Side-chain substitutions in a minibinder against TeaD

The target is the TRAP-T-associated universal stress protein TeaD from Desulfovibrionaceae, possibly a single domain of it: MKIEKVLVPVDGSEYSRRAVEYAADFASMVGASVVLLTCRLEVTSLLSKELYEKAITDLDAHAEELLGPYKDIFAKAHVSVTEMVLGGIPEDTIMQVAKGENCDIIIMGSRGYSDIKGLFLGSTTHRVLQLAECPVTVIR

The starting design is a minibinder of 64 residues: MPRMPTLGEIAEAQAVLRAQLKGLEDKLAPNPPSDKAMLDAIVRGANAIARDLQDLDEQEAELQ

Folding the sequences together gives this model.
């Protein structure tokens, strides 16, 4: 199996950082590029157009700040990265990006920022493992 | 046992929720908070109001 593109979903948690560090070493070793994905909140269209657009812009800016340290890790490993910030349900968004970007593998943390401590797998990771059509590597 | 609301009761609830949404919009309008946690809280509140309005719209449609 040839691995050319790795999807790395992140949410700012320590588990995401460990997943990024693993993915940088892995992608460097196999010569793959990385899609670095984070999900932001959706914003209701019931807000005025001006406030809707401003909220999206600000949420995207915060997401870009979250991605900065991760991009630095990949840059130091000489790994090519495409960053993506998308609104939506995390597991659905991960599946859509994996398919739409033709990712060969997903590398992600076992838990996320909001998961209960002591849980073996977070809810997003559990659903990605159930739904994914490509290999998934879970980093503890 | 709760009864079905009247169309008038649904309209009153919708009006309350729209006023609450306006209050959240006013928190965004002058200068949205730079603090991410505060921005997230306002956006989550607006999304919750939108969901409640959608539920009331569905109840209204069922009575018509």
């Amino acid at each position: 199996m040839k691995i050319e593109k790795v999807l790395v979903p992140v949410d700012g948690s320590e588990y995401s950082r460990r997943a990024v560090e693993y993915a940088a070493d892995f992608a460097s070793m196999v010569g793959a590029s990385v899609v670095l994905l984070t999900c932001r909140l959706e914003v209701t269209s019931l807000l005025s157009k001006e406030l809707y657009e401003k909220a999206i812009t600000d949420l995207d800016a915060h997401a870009e700040e979250l991605l900065g340290p991760y991009k630095d890790i990949f840059a130091k490993a000489h790994v090519s990265v495409t960053e993506m910030v998308l609104g939506g349900i995390p597991e659905d968004t991960i599946m859509q990006v994996a398919k739409g970007e033709n990712c060969d593998i997903i590398i992600m943390g076992s838990r996320g920022y909001s998961d209960i401590k002591g849980l073996f797998l977070g809810s997003t990771t559990h659903r990605v493992l159930q739904l994914a059509e490509c290999p998934v590597t879970v980093i503890r | 046992m709760p009864r079905m609301p009247t169309l008038g009761e649904i309209a009153e609830a919708q009006a309350v929720l729209r006023a609450q949404l306006k209050g959240l919009e006013d928190k965004l309008a002058p200068n949205p908070p730079s603090d991410k946690a505060m921005l997230d809280a306002i956006v989550r509140g607006a999304n919750a109001i939108a969901r409640d309005l959608q539920d009331l719209d569905e109840q209204e449609a069922e009575l018509q």

The site on the target consists of a largely hydrophobic loop, from Leu41 to Ser48, and the helical stretch that follows, from Leu51 to Glu65. Every structure described here is computed, and every conclusion about binding is a prediction rather than a measurement.

The binder approaches with two helices and the loop between them. From its first helix, Leu21 rests on target Leu46, while Glu25 lies against Leu47 and Leu51 and hydrogen-bonds to the backbone of Ser48. In the binder's loop, Pro32 touches target Lys54 and the backbone of Ser34 bonds to His62. Along its second helix, Lys36 meets target His62, Leu39 meets Asp58 and Leu59, and Asp40, Val43 and Arg44 gather around Leu41. Further along, binder Asn47 bonds to the target backbone at Glu42 and Thr44, and Ala50 sits against Thr44 and Leu46. Each trial substitutes residues in the working design, the best binder found up to that point, and is compared with it.

Trial 1. The A48S variant is predicted to keep the affinity of the working design, and is not adopted. Position 48 lies in the binder's second helix, where neither alanine nor serine makes steady contact with the target. The added hydroxyl presumably has nothing to engage or obstruct.

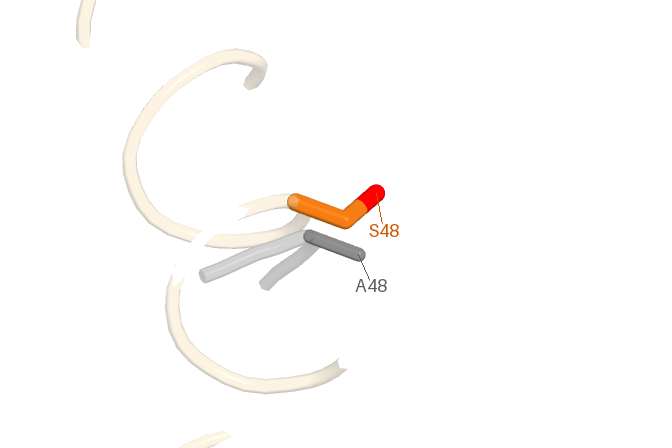
A48S, with no target residue near enough to draw; close-ups show the old side chain in gray, the new one in orange and target residues in blue. These views use one predicted model apiece and draw its polar contacts as dashes; the text follows the consensus of the predictions, so the two can differ.

Trial 2. With L21M, K36H, L39A and A50V together, computed affinity declines sharply, and the variant is discarded. No reliable bound arrangement emerges, so new contacts cannot be read. Alanine may be too short to replace Leu39 against target Asp58 and Leu59, and branched valine may crowd Thr44 and Leu46, but no substitution can be singled out.

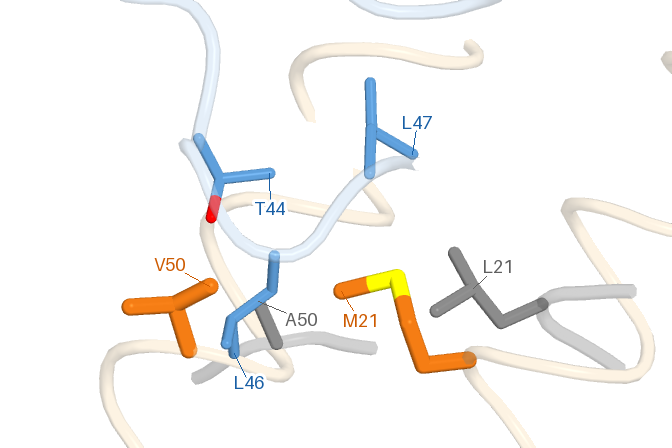
A50V and L21M beside target Thr44, Leu46 and Leu47.

Trial 3. For L21M, E25H, P32N and V43L combined, the prediction is weaker binding, and the working design stands. Met21 still rests on target Leu46, and His25 keeps the contacts with Leu47 and Leu51 while hydrogen-bonding to Ser48. Binder Asn32 touches Lys54 and bonds to Asp58, and Leu43 extends its reach to Ala55 and Leu59. Binder Leu39, however, loses Asp58. The additional contacts evidently do not guarantee a better fit, and the cause of the decline is unresolved.

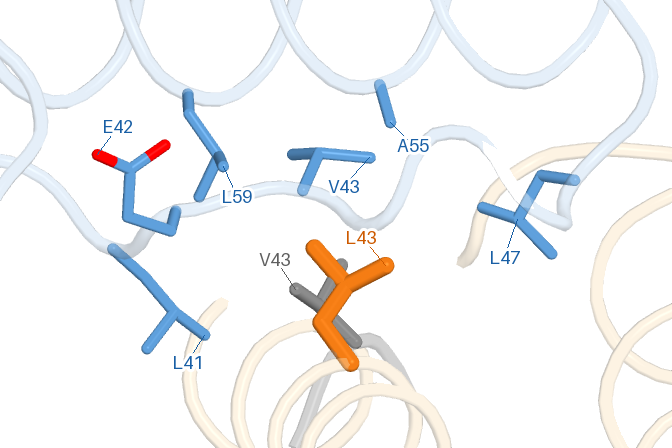
V43L among target Leu41, Val43, Ala55 and Leu59.

Trial 4. Applied to the working design, P5K is predicted to be neutral for binding, and is not retained here. The position lies in the loop at the binder's N-terminus, where neither the rigid proline nor the flexible, charged lysine holds any contact with the target.

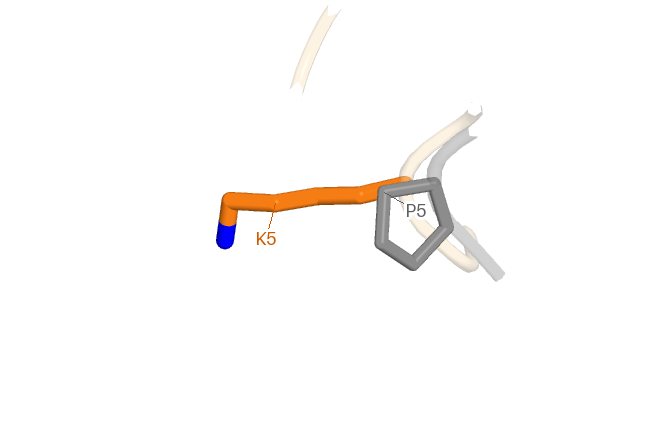
P5K, with no target residue near enough to draw.

Trial 5. With L21Y, K36N, R44W and N47H, the binder is expected to bind far less tightly, and the set is rejected. The model no longer places it with confidence. Bulky rings replace the residues that met target Leu46, Leu41 and the backbone of Glu42 and Thr44, while the side chain facing His62 is shortened. Crowding along the target loop is plausible, though unproven.

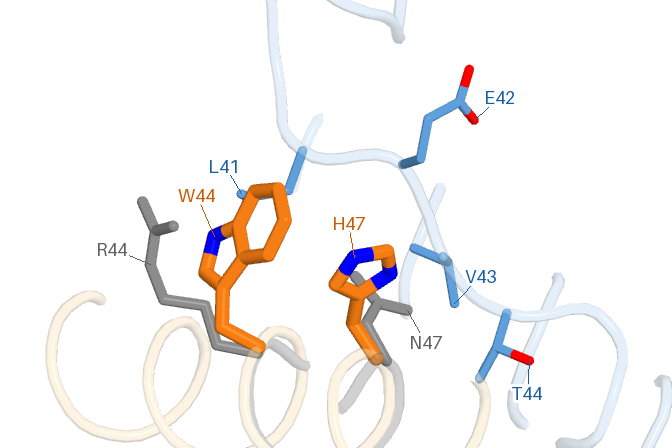
N47H and R44W near target Leu41, Glu42, Val43 and Thr44, with the variant superposed on the earlier pose.

Trial 6. For predicted binding, the combination of L21K, E25M, D40N and N47E is very harmful and goes no further. The binding mode becomes uncertain. Lysine brings a charge to the position facing hydrophobic target Leu46, and methionine lacks the carboxylate that bonded to the Ser48 backbone. Glutamate, unlike binder Asn47, cannot ordinarily donate a hydrogen bond to the target backbone. Any of these could contribute.

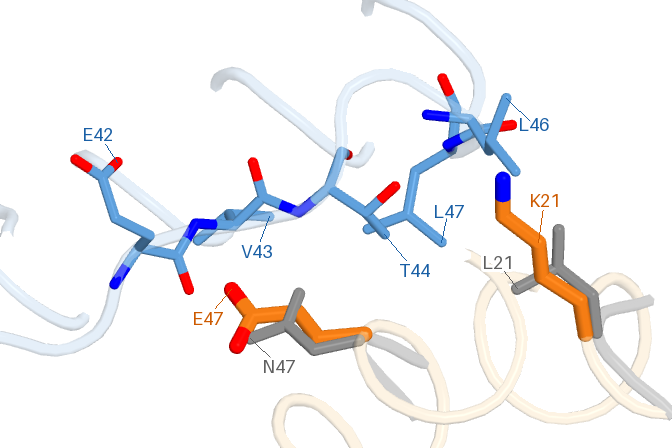
N47E and L21K near target Glu42, Thr44 and Leu46, with the variant superposed on the earlier pose.

Trial 7. The A46Q variant is predicted to lose much of its affinity and is set aside. Ala46, in the binder's second helix, only grazes target Thr44 and Leu47, yet glutamine here leaves no dependable model of the complex. The likely explanation is that the alanine matters for its small size, which lets the helix lie close to the target loop.

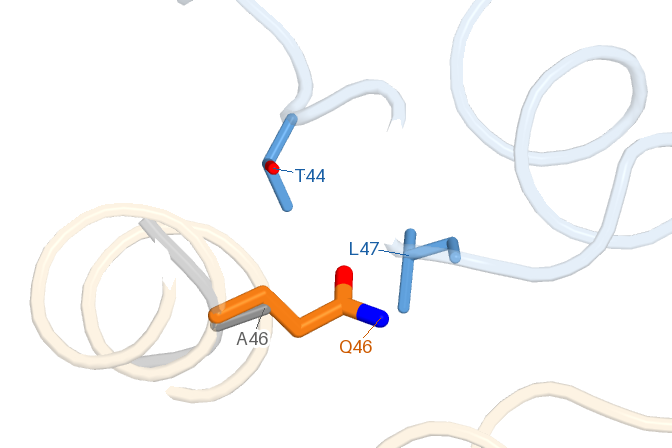
A46Q near target Thr44 and Leu47, with the variant superposed on the earlier pose.

Trial 8. In silico, affinity falls steeply with E25S, S34T, K36F and N47L, and none is kept. The variant finds no well-defined position on the target. Serine probably cannot span the distance that binder Glu25 covered to Ser48, and leucine cannot reproduce the hydrogen bonds of Asn47. Both binder residues facing target His62 also change, so the loss cannot be apportioned.

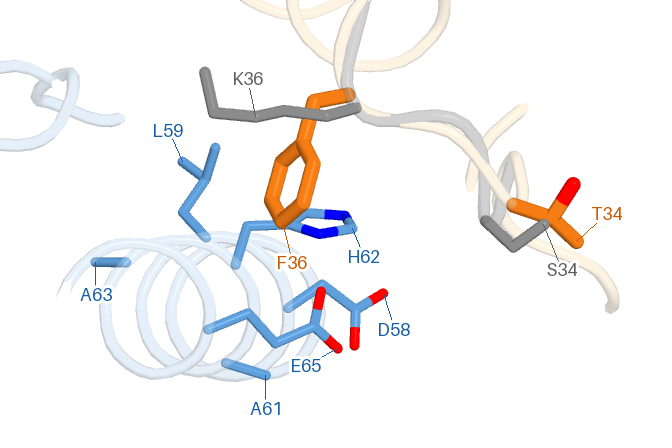
K36F and S34T near target Asp58, Leu59, His62 and Glu65, with the variant superposed on the earlier pose.

Trial 9. For A50F, the computed verdict is much weaker binding, and the alanine stays. Its methyl group fits against target Thr44 and Leu46, whereas phenylalanine yields no trustworthy complex. A hydrophobic neighbor does not necessarily leave room for a ring. Together with the valine-bearing variant of trial 2, this suggests a tight limit on size.

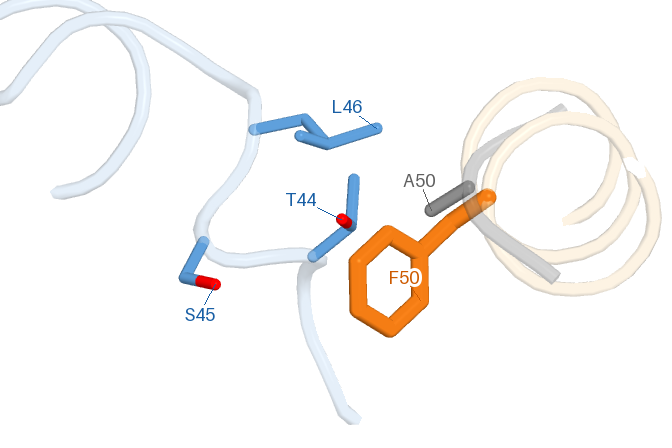
A50F beside target Thr44, Ser45 and Leu46.

Trial 10. Applied alone, E25V strongly disfavors binding in the model and is dropped. Binder Glu25 lays its aliphatic stem against target Leu47 and Leu51 and presents a polar tip to the Ser48 backbone. With valine, no convincing pose remains. The position appears to need both reach and a hydrogen-bonding group: histidine has both and accompanied a preserved pose, whereas methionine, serine and valine each lack one or both.

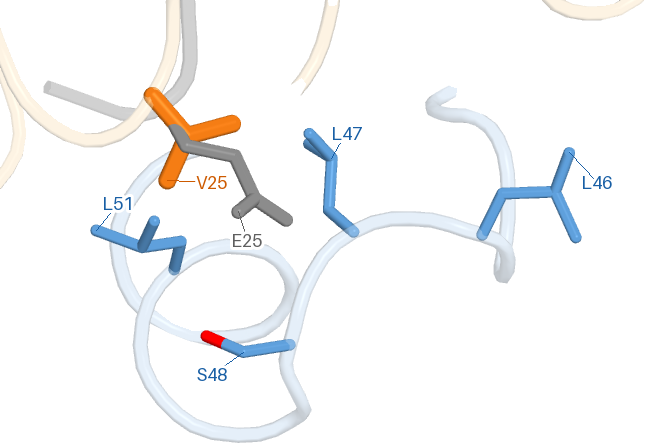
E25V near target Leu47, Ser48 and Leu51, with the variant superposed on the earlier pose.

Trial 11. With P32N, the binder is predicted to bind more tightly, and this variant becomes the working design. Pro32 lay against target Lys54, while Asn32 holds no steady contact, so the contacts do not explain the gain. Removing the proline ring may let the binder's loop settle more favorably. The same substitution appeared in trial 3, where its companions presumably outweighed it.

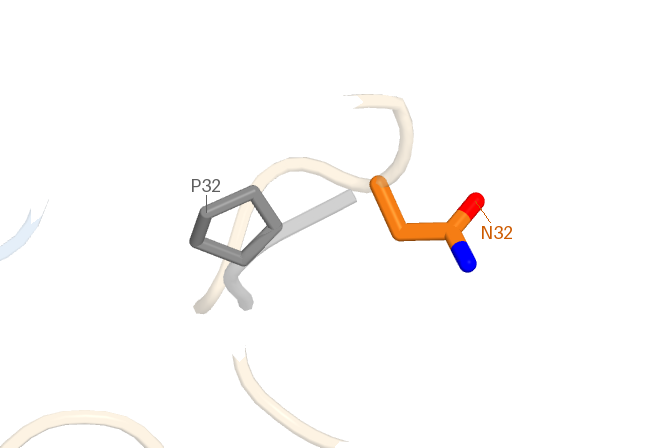
P32N, with the old binder superposed on the new pose and no target residue near enough to draw.

Trial 12. For predicted binding, M4P is inconsequential, and methionine is retained. Neither residue engages the target steadily. As in trial 4, the binder's N-terminal loop seems indifferent to the presence of a proline.

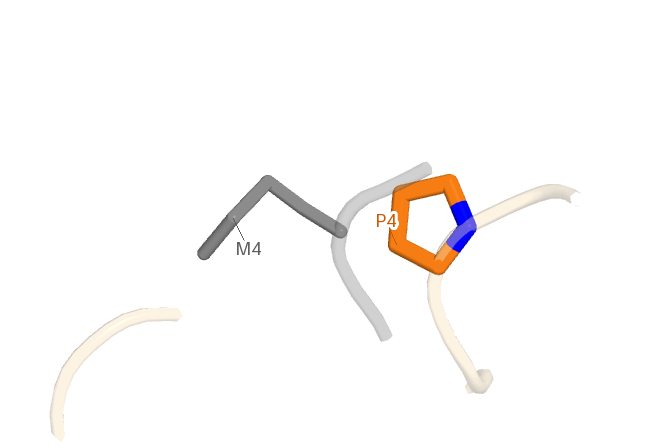
M4P, with no target residue near enough to draw.

Trial 13. The P33R variant is expected to gain affinity and is carried forward. Pro33, in the binder's connecting loop, had no lasting contact. Arg33 lies against target Asp58 and Ala61, its backbone hydrogen-bonds to His62, and the backbone of binder Asn31 gains a bond to Lys54. Arginine supplies a long, positive side chain beside an acidic residue and restores the backbone NH that proline lacks. Both may help seat the loop on the target helix.

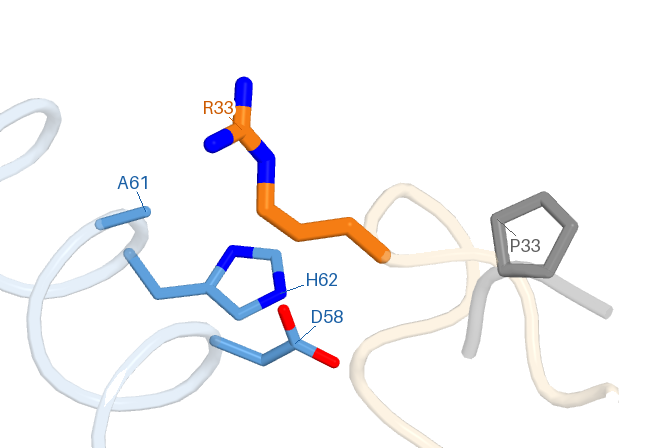
P33R beside target Asp58, Ala61 and His62.

Trial 14. In silico, affinity declines with K36I, so the lysine remains. Isoleucine still touches target His62, but the backbone bonds from binder Asn31 to Lys54 and from Arg33 to His62 disappear, as does a contact between binder Val43 and target Leu59. A short, branched residue at the start of the second helix seems to shift the neighboring interface, which the long, flexible lysine may accommodate better.

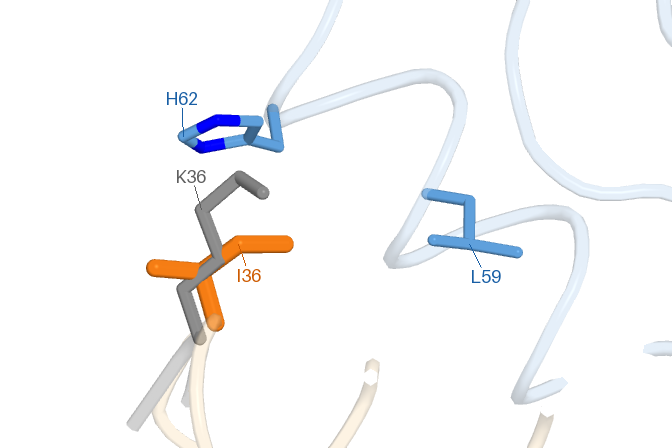
K36I beside target Leu59 and His62.

Trial 15. For A29L, the prediction is weaker binding, and the substitution is not adopted. Ala29, in the binder's first helix, only brushes target Leu51 and Lys54. Leucine makes firmer contact with Leu51, but the backbone bond from binder Asn31 to Lys54 is lost. The extra bulk may hold the adjoining loop away from the target.

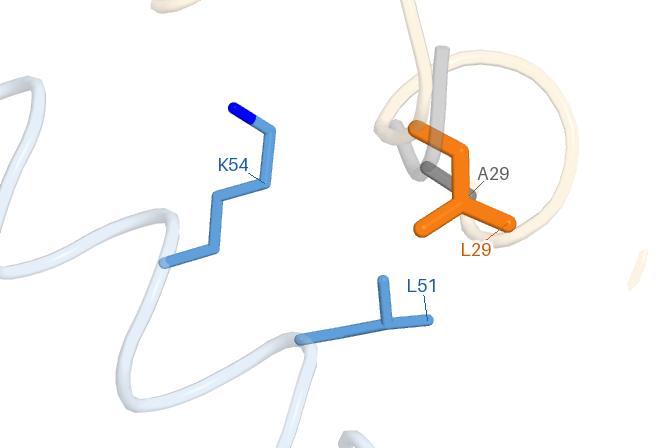
A29L beside target Leu51 and Lys54.

Trial 16. Applied together, P5K, I10V, N31L and M38E favor binding in the model, and all enter the working design. Binder positions 5, 10 and 38 have no steady target contact before or after. Leu31 preserves the bond to Lys54, which is made through the backbone, and binder Arg33 now forms a salt bridge with target Asp58. That pairing may account for the gain, but no individual substitution can be credited, and P5K alone was neutral earlier.

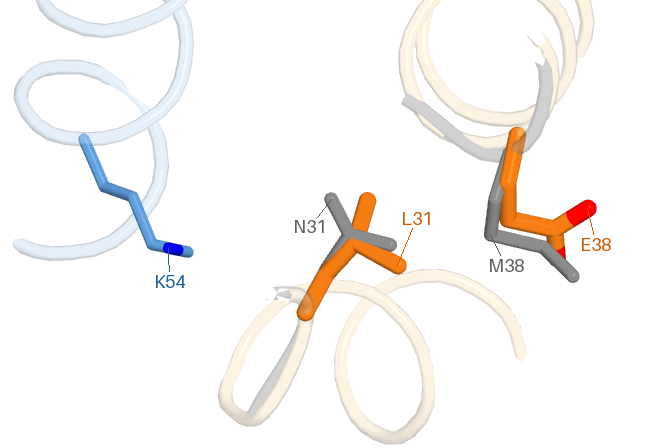
N31L and M38E, with target Lys54.

Trial 17. With A46R, the binder is modelled as binding far less tightly, and the alanine is kept. Arg46 hydrogen-bonds to target Thr44 and lies against Leu46 and Leu47. In exchange, binder Glu25 loses its bond to the Ser48 backbone, Asn47 loses its bond to the Thr44 backbone, and binder Val43 parts from target Val43. As inferred for glutamine, a long residue here seems to wedge the surfaces apart.

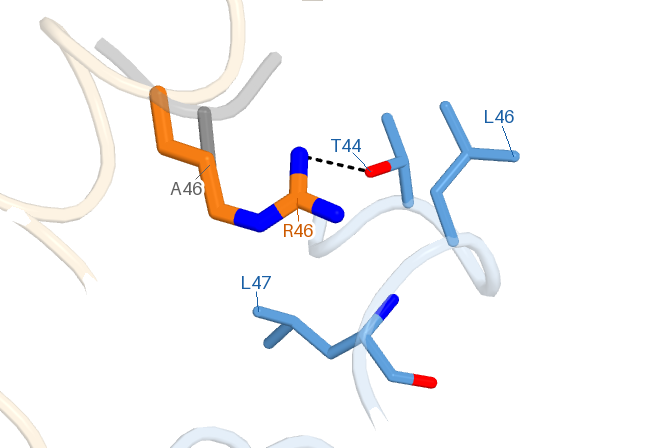
A46R beside target Thr44, Leu46 and Leu47.

Trial 18. For predicted binding, the set L28T, R33D, K36V and N47Q is very harmful and is rejected. Binder Thr28 keeps target Leu51 but loses Lys54. Asp33 gives up all the contacts of arginine, perhaps repelled by target Asp58, and Val36 loses both His62 and the salt bridge that Lys36 makes with Glu65 in the working design. Gln47 retains the bond to the Thr44 backbone but merely touches Glu42. Although binder Ala46 settles against Leu47, Glu25 loses Leu51, Leu31 loses Lys54 and Leu39 loses Leu59. The damage is too widespread to assign to one substitution.

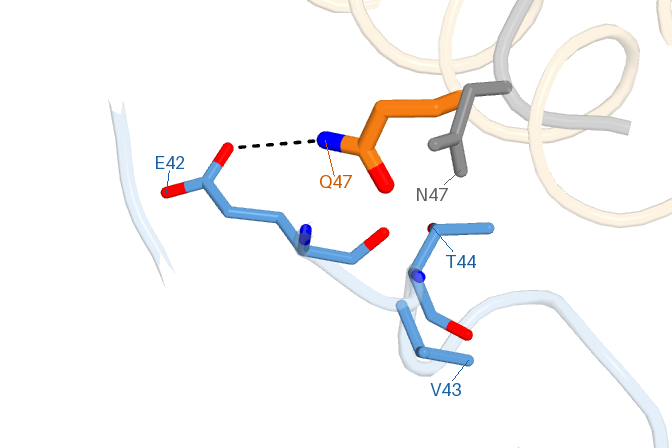
N47Q beside target Glu42, Val43 and Thr44.

The best design overall is that of trial 16, which carries P5K, I10V, N31L, P32N, P33R and M38E. Its interface is modelled with confidence, and it is predicted to bind far better than the starting design.

Its sequence is: MPRMKTLGEVAEAQAVLRAQLKGLEDKLAPLNRSDKAELDAIVRGANAIARDLQDLDEQEAELQ

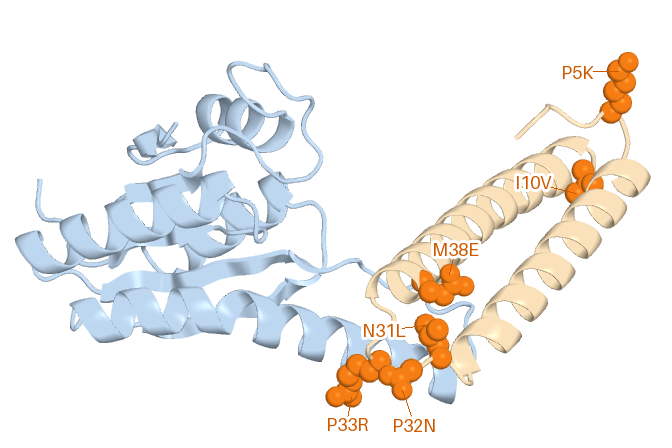
The final complex, with the target in pale blue, the binder in pale orange and the side chains that differ from the start as orange spheres.

Against the target loop, the predictions favor a close fit secured by hydrogen bonds to the backbone. Binder position 25 suits glutamate, with the length to cross target Leu47 and Leu51 and a polar end for Ser48. Position 47 suits asparagine, which bonds to Glu42 and Thr44, although its replacements were tested only in combination. Binder positions 46 and 50 should stay as small as alanine. Around these, Leu21, Leu28, Leu39 and Val43 of the binder provide moderately sized hydrophobic side chains for the target's exposed leucines, with Asp40 and Arg44 flanking target Leu41.

Against the target helix, the predictions favor long, positive side chains: Arg33 for target Asp58, and Lys36 for His62 and Glu65. They also favor a binder loop without proline at positions 32 and 33, whose backbone can bond to target Lys54 and His62. The substitutions to avoid are those that add bulk at binder positions 29, 46 or 50, remove the reach or polarity of Glu25, or put a short, branched residue in place of Lys36. In these models, a new contact is seldom worth the loss of an existing hydrogen bond involving the backbone.